# Reshaping an antibody interface on a bacterial polyketide cyclase

The target is a bacterial polyketide cyclase, or possibly one domain of it: MLEERAHVAAPASVAWSLLTDTQTWPRWGPSVRGVDTPSRFIGAGVRGRVQTAIGLWLPFEVDDWEPGAYWHWRVGGVAATGHRVNPLDATSCEVVLTMPAWAPFYRPVCRVAIDRIARLAAVQTAARRH

The starting binder is an antibody Fv: VH: QVQLQESGPGLVKPSETLSLTCTVSGFSDSLFFDHWVRQAPGKGLEWLGVIDSEGYANYNTPFTSRLTISVDTSKNQFSLKLSSVTAADTAVYYCARRGLRLRYHWGQGTLVTVSS VL: EIVLTQSPDFQSVTPKEKVTITCRASQSVLYSLHWYQQKPDQSPKLLIKHASKLESGIPSRFSGSGSGTDFTLTINSLEAEDAATYYCQQYYTLPPTFGQGTKLEIK

The site spans strands and loops of the target. A loop around I42, G43 and A44 lies beside an acidic stretch made of D63, D64, W65 and E66, while Y70, R5, R84 and N86 extend the surface. VL mostly covers the loop side, and VH meets the acids and the surface beyond.

Binder residues always carry VH or VL, numbered sequentially along each chain; all other residues are the target's. Every structure and binding effect described here is computed, not measured in a laboratory. Each design is compared with the reference, meaning the best design so far.

## 1. What does VL S32Y do?

This design is predicted to bind far worse. VL S32 hydrogen-bonds to the backbone of target A44, and with tyrosine there the antibody can no longer be placed reliably. A likely reason is that a position so close to the target backbone has no room for an aromatic ring. Serine stays.

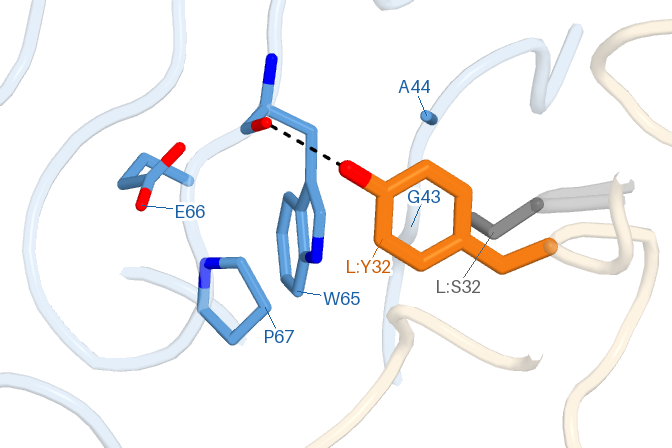
VL S32Y, with the old side chain in gray, the new one in orange, and target G43, A44, W65, E66 and P67 in blue. In every panel, a dashed line is a polar contact in that particular model; the text counts only contacts that most of the models share.

## 2. How does VL Y31I fare next door?

It is predicted to bind better and becomes the reference. The tyrosine rests against target G45 and V46, whereas isoleucine keeps only G45. VL L30 also loses its contact with V46. These losses do not explain the gain.

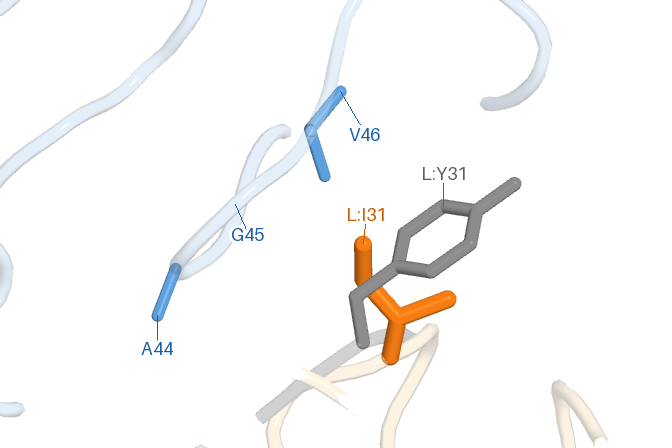
VL Y31I beside target A44, G45 and V46.

## 3. What happens with VH L102N?

The design is expected to be a stronger binder, and the replacement is carried forward. In CDR-H3, leucine only grazes target A44, D64 and W65. Asparagine is similar in size but polar, and it hydrogen-bonds to the W65 backbone, plausibly anchoring the loop.

The surroundings shift too. VH H35 gains a hydrogen bond to target E66, VL Y91 trades its E66 contacts for packing against A44 and W65, and VH E54 loses its hydrogen bond to N86.

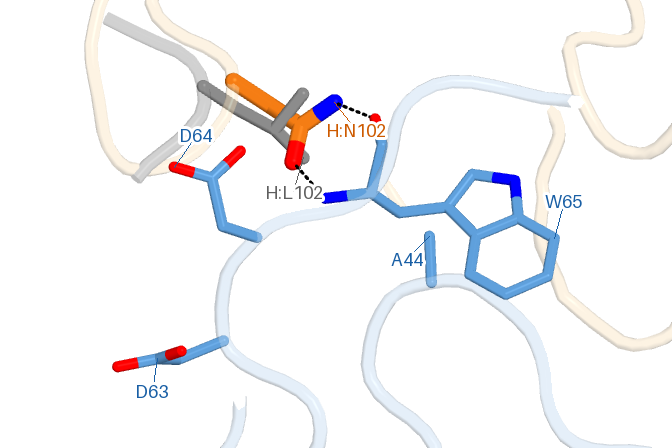
VH L102N with target A44, D63, D64 and W65.

## 4. What is the effect of VH R98P?

The result is far inferior by the score, so arginine stays. VH R98 forms salt bridges from CDR-H3 to target D64 and E66, and the proline variant yields no dependable binding arrangement. Proline both removes the positive charge and restricts the backbone, and either could be responsible.

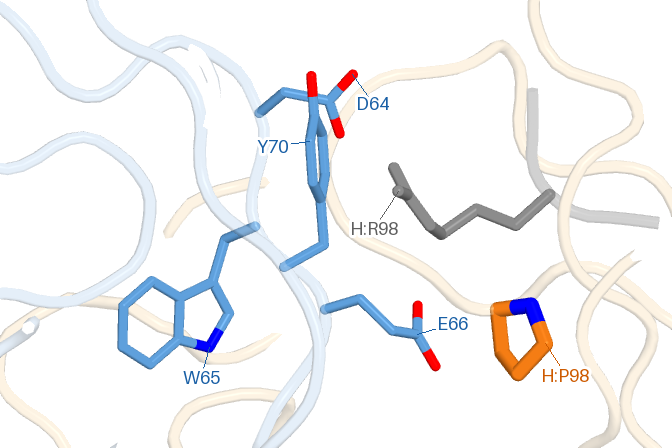
VH R98P laid onto the earlier design's pose, with target D64, W65, E66 and Y70.

## 5. How does VH N58Y compare?

It is predicted to bind about as well as the reference and is not kept. This CDR-H2 asparagine just brushes target P87. Tyrosine lies against A69 and P87 and hydrogen-bonds to the V85 backbone, yet the extra contact brings no clear benefit.

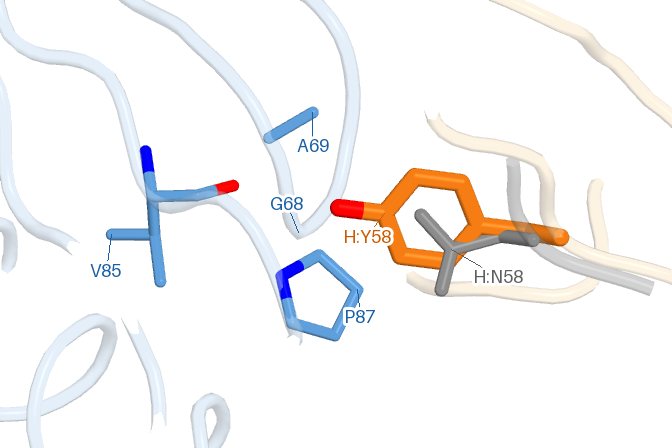
VH N58Y near target G68, A69, V85 and P87.

## 6. What comes of VL E55V?

The design is level by the score, and the reference stands. Neither glutamate nor valine at this CDR-L2 position makes lasting contact with the target, which probably explains why removing the charge matters so little.

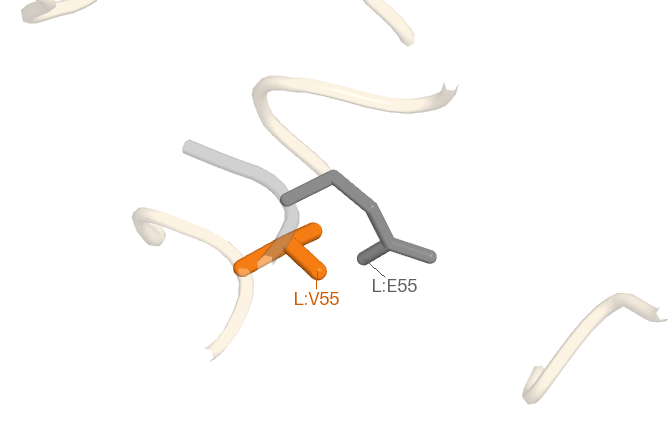
VL E55V, with no target residue close enough to draw.

## 7. What does VH F33K change?

This design is expected to be a far weaker binder and is dropped. The CDR-H1 phenylalanine sits against target E66 and Y70; with lysine, the predicted complex becomes unreliable. Although lysine might seem a natural partner for E66, the position appears to need nonpolar packing, and burying a charge is costly.

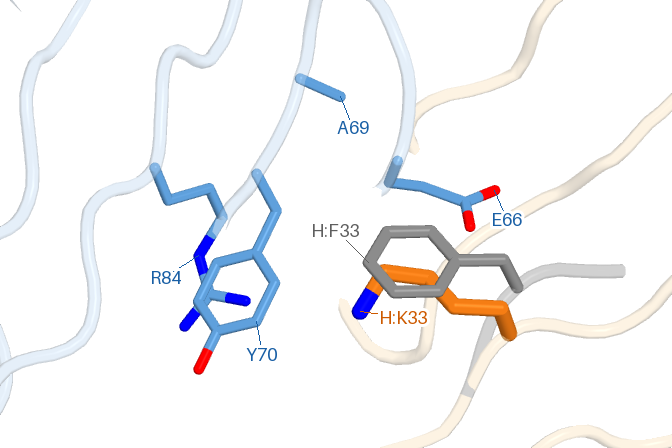
VH F33K among target E66, A69, Y70 and R84.

## 8. Where does VL Y92N lead?

Predicted binding is about the same, so the reference keeps tyrosine. Its ring, in CDR-L3, leans on target G43 and W65, while asparagine only skims I42, G43, W65 and P67. That aromatic packing seems dispensable.

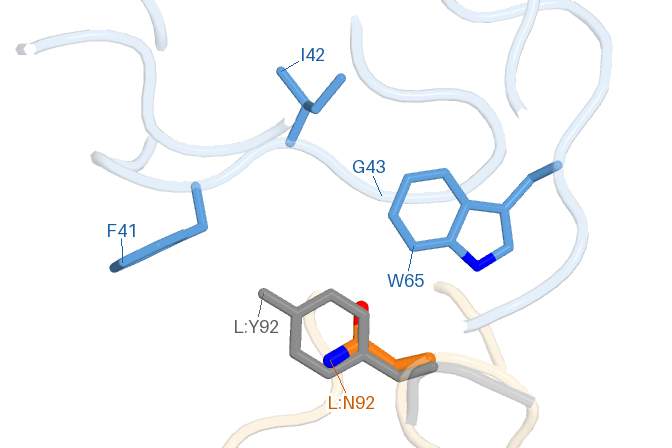
VL Y92N beside target F41, I42, G43 and W65.

## 9. How does VH D52N turn out?

It is superior by the score and becomes the reference. The CDR-H2 aspartate forms a salt bridge with target R84, whereas asparagine hydrogen-bonds to N86. Nearby VH E54 takes over the R84 salt bridge and regains its hydrogen bond to N86, and VH N102 adds a backbone hydrogen bond to D64.

One reading is that neighboring acids in this loop compete, and neutralizing one lets the other settle into a better position.

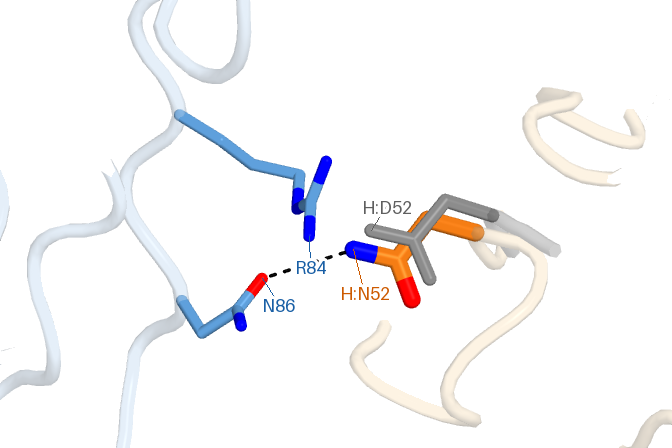
VH D52N with target R84 and N86.

## 10. What follows from VL I31N?

The design is expected to be a comparable binder, and isoleucine stays. Packing against target G45 gives way to glancing contact with A44 and G45. Meanwhile VL H50 comes to rest on A44 and VL Y92 gains a backbone hydrogen bond to W65, which may compensate.

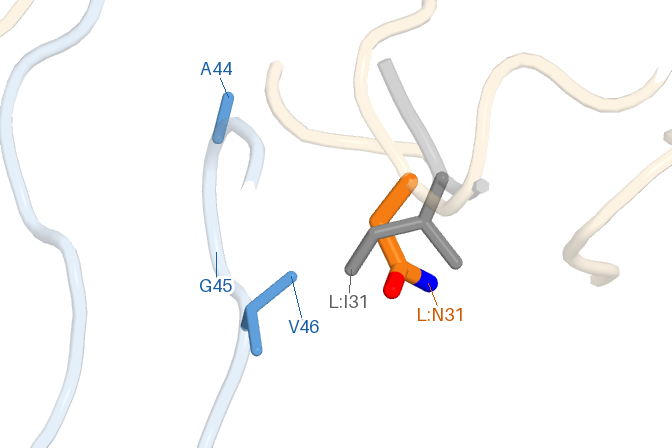
VL I31N next to target A44, G45 and V46.

## 11. How does VH L100K perform?

It is predicted to bind much like the reference and is not adopted. Both leucine and lysine at this CDR-H3 position scarcely reach target D64, so the added charge forms no salt bridge. VH N102 loses its backbone hydrogen bond to D64 at no evident cost.

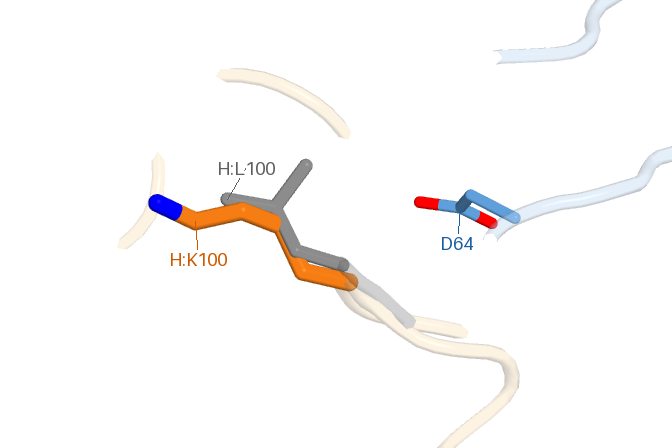
VH L100K near target D64.

## 12. What about VH R101D?

The score is essentially unchanged, and arginine is retained. Aspartate brings a negative charge close to target D63 and D64, which would ordinarily be unfavorable. However, the reference arginine makes a backbone hydrogen bond to D64, and aspartate preserves it. The main chain may matter more here than the charge.

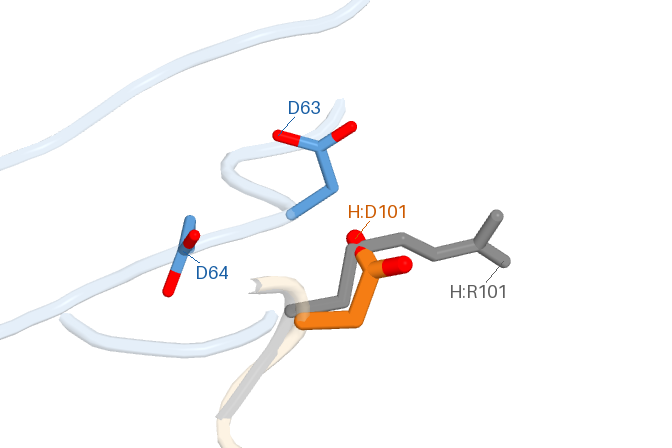
VH R101D facing target D63 and D64.

## 13. What does the reversal VL I31Y bring?

It is predicted to bind about equally well, so isoleucine remains. Contact moves from target G45 to V46. VL L30 also regains V46, VL H50 meets A44, and VL Y92 hydrogen-bonds to the I42 backbone.

Isoleucine's advantage in design 2 does not reappear. VH has changed since then, so the preference may depend on the rest of the interface.

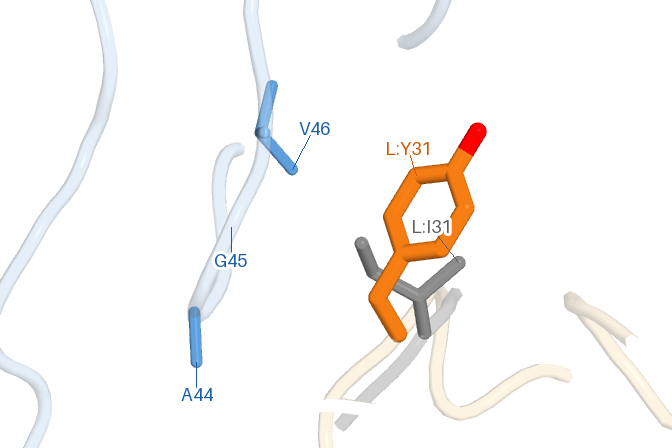
VL I31Y alongside target A44, G45 and V46.

## 14. How does VH F33M fare?

The design is on a par by the score, and phenylalanine stays. Methionine still presses against target E66 but loses Y70. Set beside the lysine result, this suggests that hydrophobic character matters more than an aromatic ring.

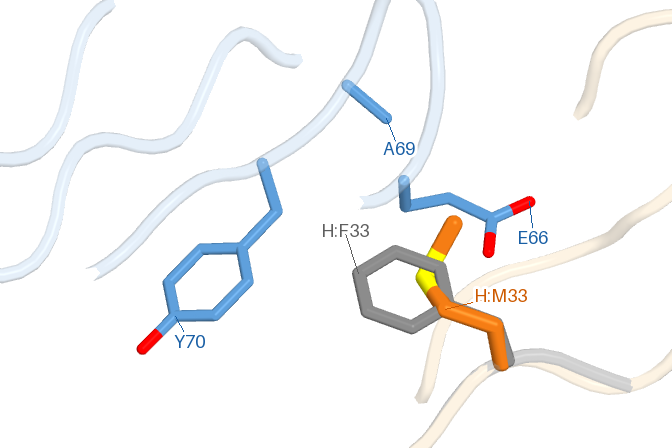
VH F33M with target E66, A69 and Y70.

## 15. What happens with VL S32G?

It is expected to be a similar binder and is not kept. Glycine gives up the hydrogen bond to target A44 and has no persistent contact, while VL I31 picks up A44 and VL Y92 gains a backbone hydrogen bond to W65. The trouble with tyrosine in design 1 therefore looks more like bulk than a missing bond.

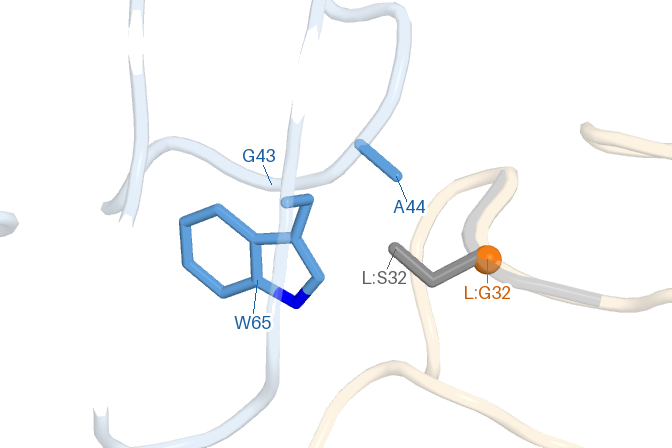
VL S32G near target G43, A44 and W65.

## What does this target want from a binder?

The best overall is design 9, which carries VL Y31I + VH L102N + VH D52N. It is predicted to bind far better than the start, and its interface is modelled with confidence.

Its sequence is: VH: QVQLQESGPGLVKPSETLSLTCTVSGFSDSLFFDHWVRQAPGKGLEWLGVINSEGYANYNTPFTSRLTISVDTSKNQFSLKLSSVTAADTAVYYCARRGLRNRYHWGQGTLVTVSS VL: EIVLTQSPDFQSVTPKEKVTITCRASQSVLISLHWYQQKPDQSPKLLIKHASKLESGIPSRFSGSGSGTDFTLTINSLEAEDAATYYCQQYYTLPPTFGQGTKLEIK

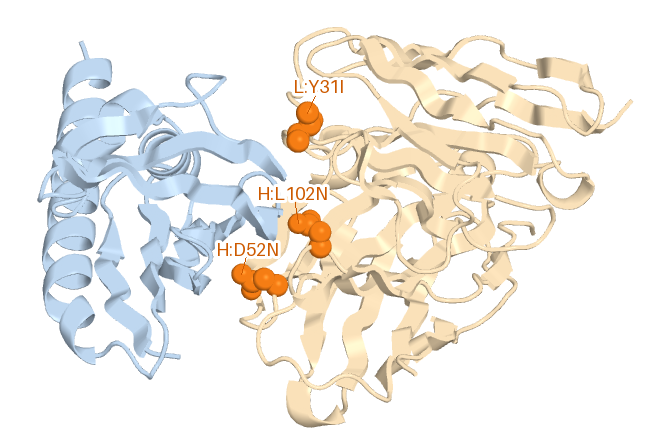
The whole final complex, with the target in pale blue, the binder in pale orange, and side chains that differ from the start as orange spheres.

At the acidic stretch, the predictions favor arginine at VH 98 to pair with target D64 and E66, and asparagine at VH 102 to reach the W65 backbone. Against E66, they favor a hydrophobic side chain at VH 33, either phenylalanine or methionine. Around target R5, R84 and N86, they prefer a neutral amide at VH 52 beside the charged VH E54.

At the target's A44 loop, the predictions favor a small residue at VL 32. VL 31 is more permissive: isoleucine helps in the starting antibody, but tyrosine and asparagine match it in the final one. The replacements tried at VH 58, VH 100, VH 101, VL 55 and VL 92 make little difference.

The changes to avoid, by these predictions, are a bulky ring at VL 32, lysine at VH 33 and proline at VH 98. Simply adding contacts, or adding positive charge near the target's acids, is not enough to improve predicted binding.